# Side-chain swaps in a minibinder against a thiaminase-2/PQQC domain protein

The site on this target, a thiaminase-2/PQQC domain-containing protein from a Chloroflexota bacterium, poses a problem of mixed chemistry. Acidic and basic side chains lie among hydrophobic patches and loops with exposed backbone, so a binder must cover the nonpolar surface while satisfying the polar groups around it. Structures and effects on binding all come from computation, and nothing has been measured.

Target sequence: MASELEPALRFLEELERHHEPTLAAIRSHPFVTSVAEGNAPLKDLRSFAIAEYWYMRGGVKHFALSIANSPDLETQRFFHERLSGELEYLSRFRPFMEAVGLTDSEVSRQPPPSKAMNAVNYLFRLSVEGGPAEKAVAWYLVGRVFSDTCSAMRDGLAEHYGLSGEAVKYFDIPHVRSERFVNAVARLVTIYGLDQGRKDELEQVAAHILAYEKDFYDSMV

Starting minibinder, 67 residues: PLTPAQIRRLRRALRRAQQIVEEAEAEIEANGGGDSEENQSLRRVIRSSSRAIRKLRRALRKAAREQ

Modelled complex:
């Protein structure tokens, strides 16, 4: 139960602590702050919509391949839940895209800058070559920082841009901080990730995914 | 009845919606006008923001009457 997961939960906390400078840089990124304060121009909101749509479409493929490449049923269930969530969030993103004047068809023909793709391309590589703990930790860290940036952007869009209801529903993502999700990640880390060699690999995954997540936000400005 | 904080929020949203229309119009002009896919997208922004402006003005007028 909780005591069985304690070493993995402690390890996830240590990862966050070790990478706090990068996590903090993303949480306070100039793009995020500009949306939160009502200063982001339309061009930047449209750039975000394009990049986020491409990230999510790549995420669907990443999760589908992760299911196919899973060594056991528990790992398959984990990624099936992630895939289901990603498909739901694509639907929820459409009203925001409409609010900034974009359609799925138009965005599919407008690839974002290469920096915006680095994170999802790395996730895709992990879906082919990575183990279950590597993939789970990568998504855990993306979720930790994305929860904070989404909260700030949702509040800013509502307060300063007058967007409401469906147009900002996408930015409400409490499930990524849920005890259920965190424990599911910790279970995969327990099974696949706690010997020292594996911990070193997970530290490298954390460094890379967070650097690439920062690249995503850097590409918005 | 709306609080003073809620009224301030509506006024900020109105100013931002007006700015978004101006930004979209400027971009269409910079593109030379016409019916390019980009300009069609920007015109959709103008239409949706104009609807938001009308709603916000109505809400502010109602709030002024209730003072």

Binder helix 1 runs past target residues 40–42 and 159–161, while helix 2 faces target Leu42, Arg46 and residues 99–109. A script picks the swaps, all in the binder, and each trial is compared with the current lead, initially the starting design.

## 1. R12L + E38S

Predicted affinity decreases sharply. In the lead, binder Arg12 on helix 1 forms a salt bridge with target Glu159, and binder Glu38 on helix 2 forms one with target Arg46. Neither leucine nor serine can supply an ion pair. The variant has no reliable docked structure, however, and the loss cannot be assigned to either swap.

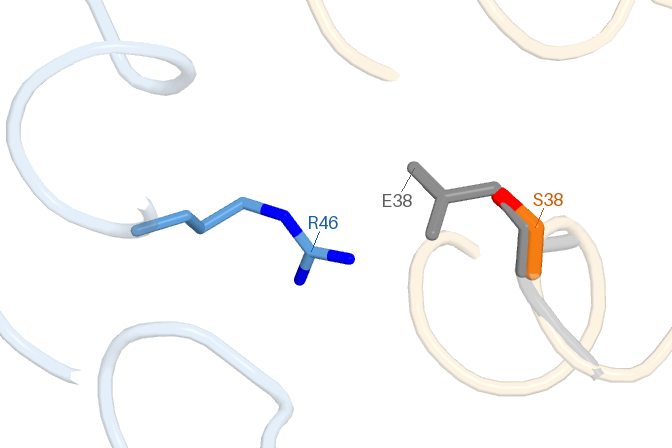
E38S (old side chain gray, new orange) is shown beside target Arg46 (blue), with the variant laid onto the earlier design's pose. Throughout, dashed lines are the polar contacts of just the one model drawn; only those that persist from model to model count as bonds in the text.

## 2. E38S + R44F

The modelled interaction gets much weaker. Binder Glu38 again gives up its charge. Binder Arg44, also on helix 2, had hydrogen-bonded to the backbone of target Gly101 and paired with Glu106, and a phenyl ring can do neither. Lost polar anchoring is a plausible cause, though no dependable pose emerges to confirm it.

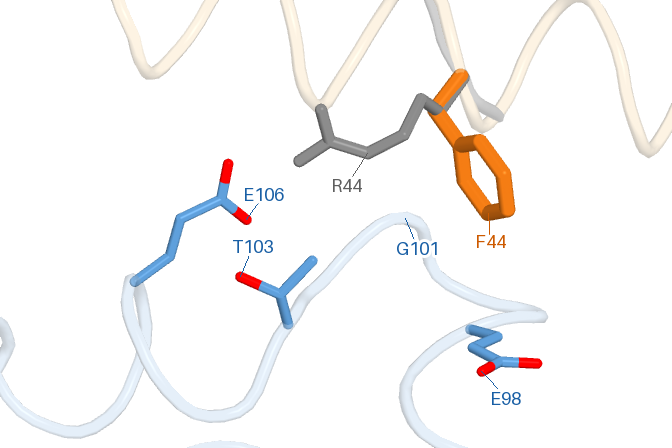
R44F is overlaid on the earlier pose, with target Glu98, Gly101, Thr103 and Glu106.

## 3. A26E + L42N

This pair is predicted to diminish binding greatly, and the binder's placement becomes uncertain. Binder Ala26 on helix 1 has no persistent contact with the target, and binder Leu42 on helix 2 only grazes target Leu42 and Arg46, so direct contacts explain little. Asparagine is more polar and less helix-friendly than leucine and might unsettle the binder itself.

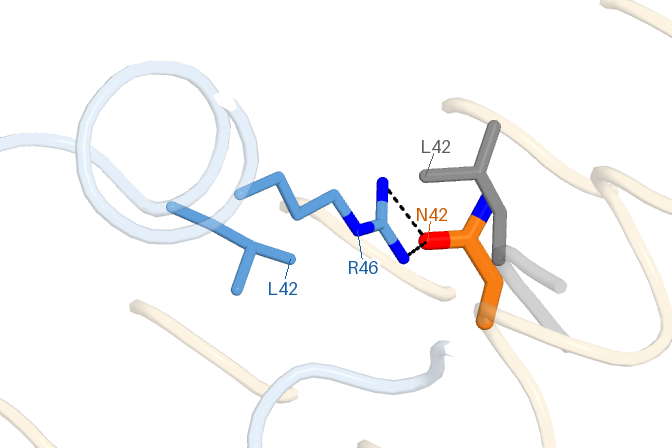
Binder swap L42N appears with target Leu42 and Arg46.

## 4. R16Y + R44T

Predicted affinity decreases steeply, with no credible complex. Binder Arg16 on helix 1 had hydrogen-bonded to the backbone of target Ala40 while lying against His160 and Tyr161. Tyrosine can pack but lacks arginine's flexible, donor-rich tip. Threonine at binder position 44 is uncharged and probably too short to reach target Gly101 and Glu106. Either change could be responsible.

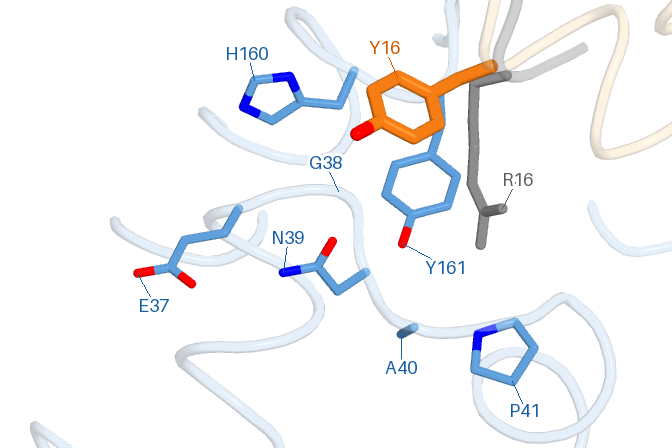
R16Y is shown with target residues 37–41, His160 and Tyr161.

## 5. A13I + S48Y

The modelled interaction gets much stronger. Binder Ala13 on helix 1 only skims target residues 160–162, whereas Ile13 packs against Glu159, His160 and Gly162. On helix 2, binder Ser48 just brushes target Ala99, whereas Tyr48 rests on Glu98, Ala99 and Leu163. Binder Arg9 also gains a hydrogen bond to the backbone of target Ala158.

Both larger side chains appear to fill underused space while leaving the polar anchors in place, although their separate shares are unknown. The variant becomes the current lead, and both swaps carry forward.

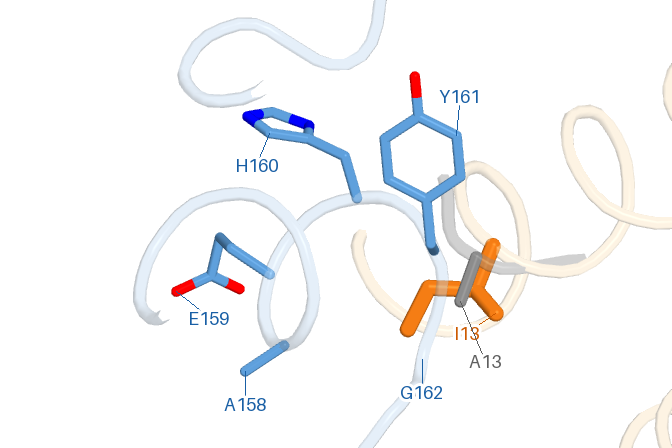
A13I is shown beside the target segment from Ala158 to Gly162.

## 6. E38D + S41Q

Predicted affinity decreases by a wide margin. Binder Asp38 keeps the charge but is shorter than glutamate, and it no longer holds target Arg46. Nearby on helix 2, Gln41 retains serine's hydrogen bond to Arg46 but trades the bond to the Gly101 backbone for packing on target Arg46, Gly101 and Glu106.

Helix 1 also loosens: binder Arg16 loses its bond to target Ala40, Ile20 its packing on Leu42, and Glu23 its packing on Pro41. These distant losses suggest that the whole binder shifts.

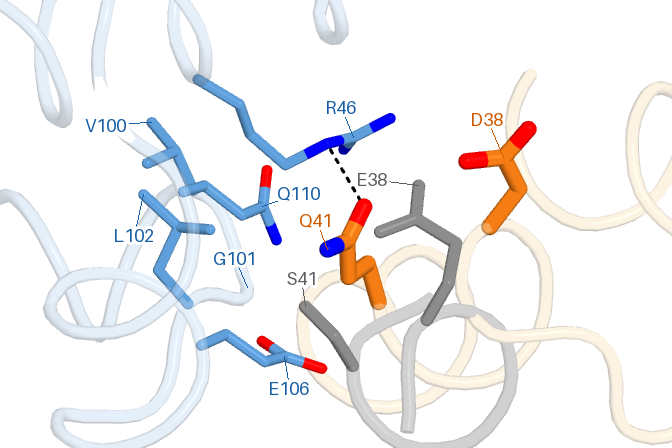
S41Q and E38D are shown with target Arg46, Val100, Gly101, Leu102, Glu106 and Gln110.

## 7. E23R + E37M

These swaps are predicted to diminish binding substantially. Binder Glu23 on helix 1 had packed on target Pro41 and Leu42 and hydrogen-bonded to the Leu42 backbone, presumably accepting from its NH. Arginine is a donor, and it bonds to the backbone of target Ala40 instead.

On helix 2, binder Met37 still packs on target Glu106, removing a like-charge approach but also the salt bridge to Arg109. Binder Arg16 and Arg44 gain some packing, yet Arg9, Ile13 and Arg16 lose contacts with target Ala158, His160 and Gly38, respectively. Helix 1 seems to be seated less well.

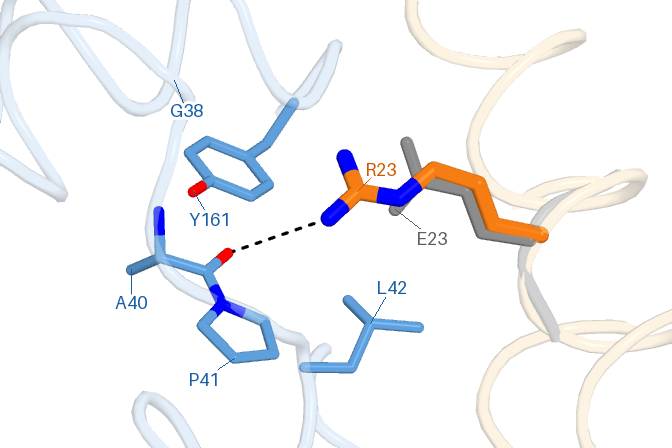
E23R is shown with target Gly38, Ala40, Pro41, Leu42 and Tyr161, the old binder laid onto the new pose.

## 8. E37Y + R44K

The modelled interaction gets far weaker, and no trustworthy pose is found. Binder Tyr37 cannot form a salt bridge with target Arg109. Binder Lys44 keeps its positive charge but lacks the broad guanidinium group that may let arginine engage target Gly101 and Glu106 together. Charge alone may be insufficient there, though the tyrosine could also be at fault.

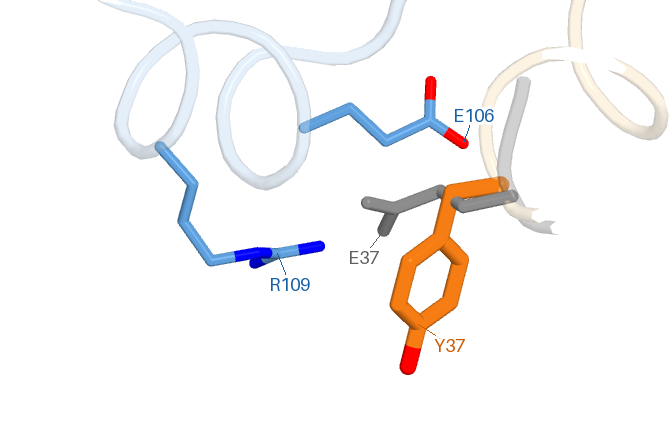
E37Y is overlaid on the earlier pose, beside target Glu106 and Arg109.

## 9. E23R + Y48R

Predicted affinity decreases drastically, leaving the binding mode unresolved. Binder position 23 again loses its hydrogen-bond acceptor. At position 48, a flexible cation replaces the ring that covered target Glu98, Ala99 and Leu163. Both swaps add charge to an already arginine-rich binder, and any attraction to target Glu98 apparently fails to compensate.

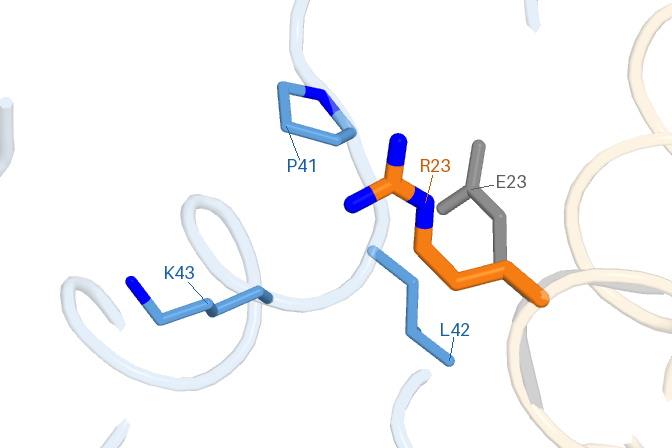
E23R is overlaid on the earlier pose, with target Pro41, Leu42 and Lys43.

## 10. R9P + A24G

A large decrease in affinity is predicted. Binder Arg9 had bonded to the backbone of target Ala158 and both packed and paired with Glu159, while Pro9 makes no lasting contact. Binder Gly24, like the alanine before it, only grazes target Leu42, and binder Arg12 gains packing on His160. Besides the lost anchor, proline and glycine both tend to destabilize helices, so helix 1 itself may suffer.

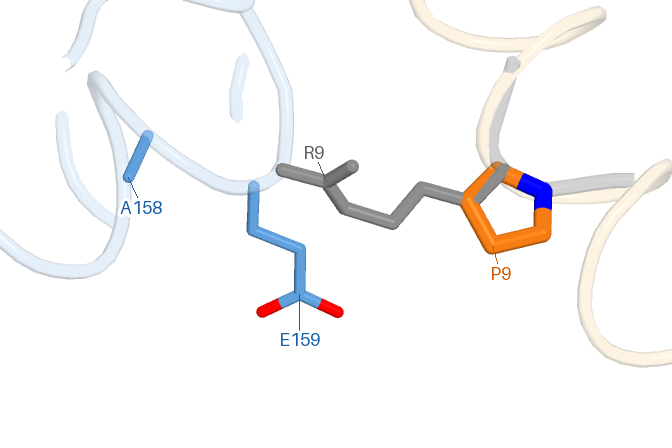
R9P is shown beside target Ala158 and Glu159.

## 11. R16F + E37N

The pair is predicted to diminish binding severely, and the model settles on no clear arrangement. In the current lead, binder Arg16 hydrogen-bonds to the backbones of target Gly38 and Ala40 and packs on Tyr161. Phenylalanine could offer only the packing, while binder Asn37 gives up the ion pair with target Arg109. Together with trial 4, this hints that a ring is a poor substitute at position 16.

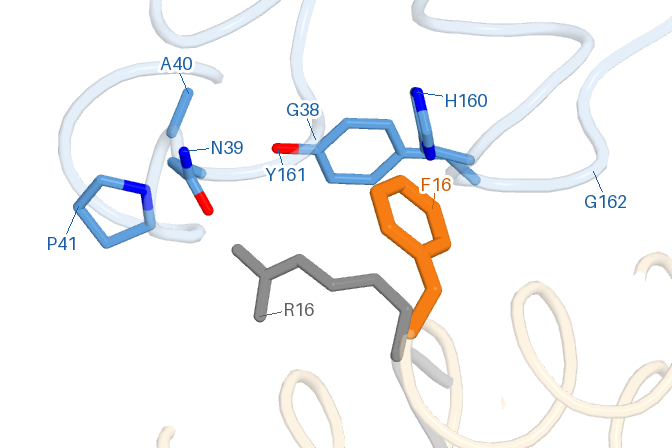
R16F is overlaid on the earlier pose, with target residues 38–41 and 160–162.

## 12. R9E + V45I

The modelled interaction gets considerably weaker, with no well-defined pose. Binder Glu9 would place a negative charge where arginine paired with target Glu159. Binder Val45 on helix 2 sits against target Leu42 and Val100, where isoleucine's extra carbon might cause crowding. Charge reversal is the more obvious suspect, but the trial does not separate the swaps.

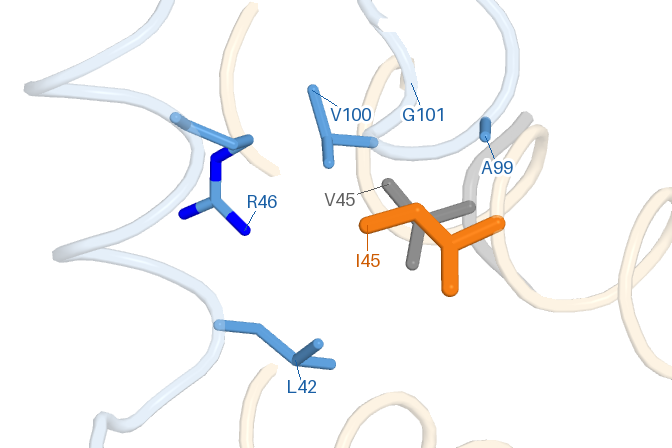
V45I is shown with target Leu42, Arg46, Ala99, Val100 and Gly101.

## 13. S41Q + S49Y

Predicted affinity increases. Binder Gln41 reaches farther than serine, hydrogen-bonding to target Arg46, Glu106 and Gln110 and packing on Arg46, Gly101, Leu102 and Glu106. Its amide can both donate and accept, which suits this mix of charges. Further along helix 2, binder Ser49 had no regular partner, whereas Tyr49 bonds to the backbone of target Ala99.

The salt bridge from binder Glu38 to target Arg46 disappears, so it is not essential here. S41Q also featured in the much weaker variant of trial 6, which suggests that its value depends on the accompanying swap. This variant becomes the current lead, with both swaps kept.

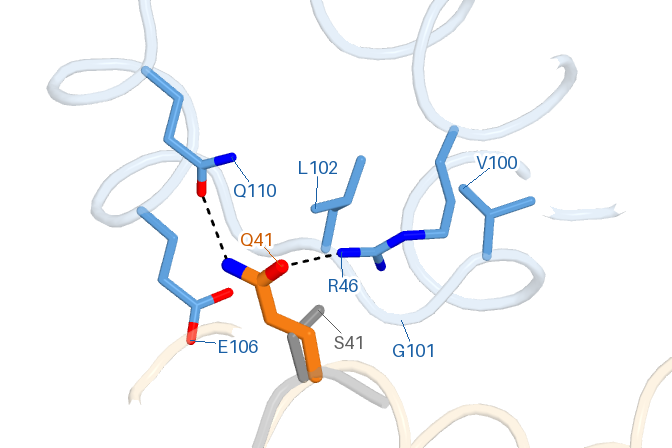
S41Q is shown with target Arg46, Val100, Gly101, Leu102, Glu106 and Gln110.

## 14. E23K + R44A

These swaps are predicted to diminish binding heavily, and the complex cannot be placed with confidence. Binder Lys23 cannot accept a hydrogen bond from the backbone of target Leu42, and binder Ala44 has no group to engage target Gly101 or Glu106. Each helix probably loses an anchor.

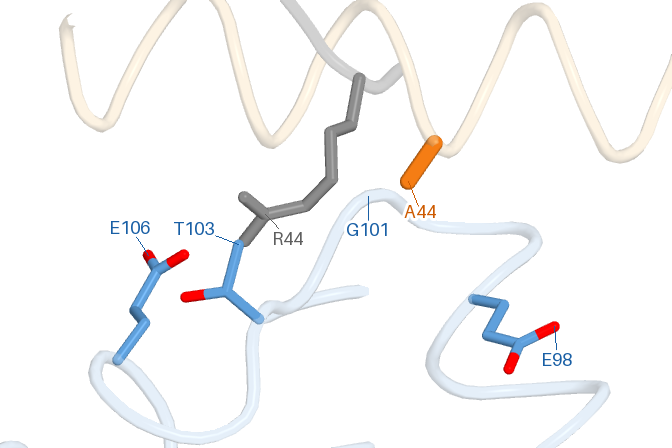
R44A is shown with target Glu98, Gly101, Thr103 and Glu106.

## 15. R12H + E37H

Predicted affinity is essentially unchanged. Binder His12 keeps arginine's hydrogen bond and packing with target His160 but drops the salt bridge to Glu159. Binder His37 loses steady contact with the target, giving up both the attraction to Arg109 and the repulsion from Glu106, which may roughly cancel. Binder Ile13 also loses its packing on target His160, and Gln41 its bond to Glu106.

The ion pairs at positions 12 and 37 thus look dispensable in this setting, and their loss alone may not explain the earlier declines. The current lead stays.

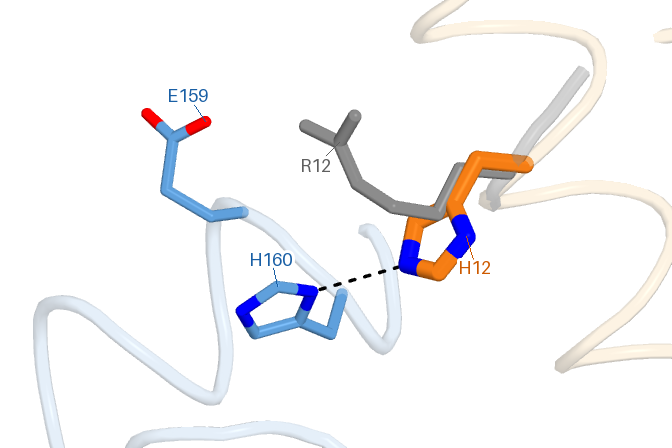
R12H is shown beside target Glu159 and His160.

## What the target wants from a binder

The best design comes from trial 13 and carries A13I + S41Q + S48Y + S49Y. Its interface is modelled with confidence, and its predicted affinity is far above that of the start.

Final sequence: PLTPAQIRRLRRILRRAQQIVEEAEAEIEANGGGDSEENQQLRRVIRYYSRAIRKLRRALRKAAREQ

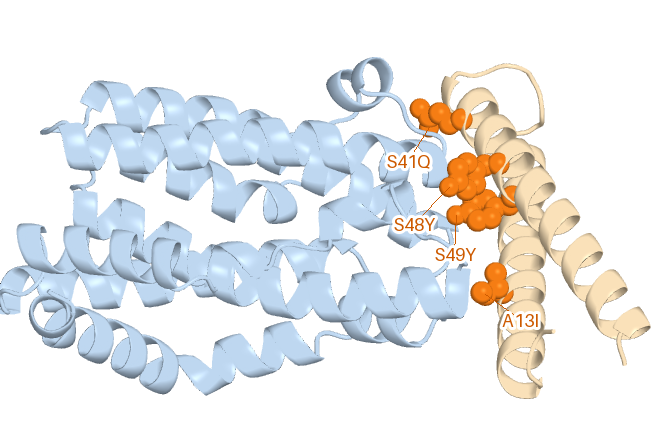
The final complex has the target in pale blue, the binder in pale orange and the side chains that differ from the start as orange spheres.

Because every swap comes paired, the preferences at individual positions are inferences. On binder helix 1, the predictions favor arginine at 9 for target Ala158 and Glu159, arginine at 16 for the Gly38 and Ala40 backbone, and an acceptor such as glutamate at 23 for the Leu42 backbone. Isoleucines at 13 and 20 supply packing against target residues 159–162 and Leu42.

On helix 2, they favor glutamine at 41 among target Arg46, Glu106 and Gln110, arginine at 44 for Gly101 and Glu106, and a compact hydrophobe at 45 against Leu42 and Val100. Tyrosines suit positions 48 and 49, the first covering target Glu98, Ala99 and Leu163 and the second bonding to the Ala99 backbone. Binder positions 12 and 37 tolerate histidine together.

The predictions argue against replacing Arg44, putting rings at 16, reversing the charge at 9 or 23, shortening Glu38, and introducing residues that weaken the helices. They favor enlarging small side chains at the edge of contact while preserving the long polar ones that grip the target's backbone.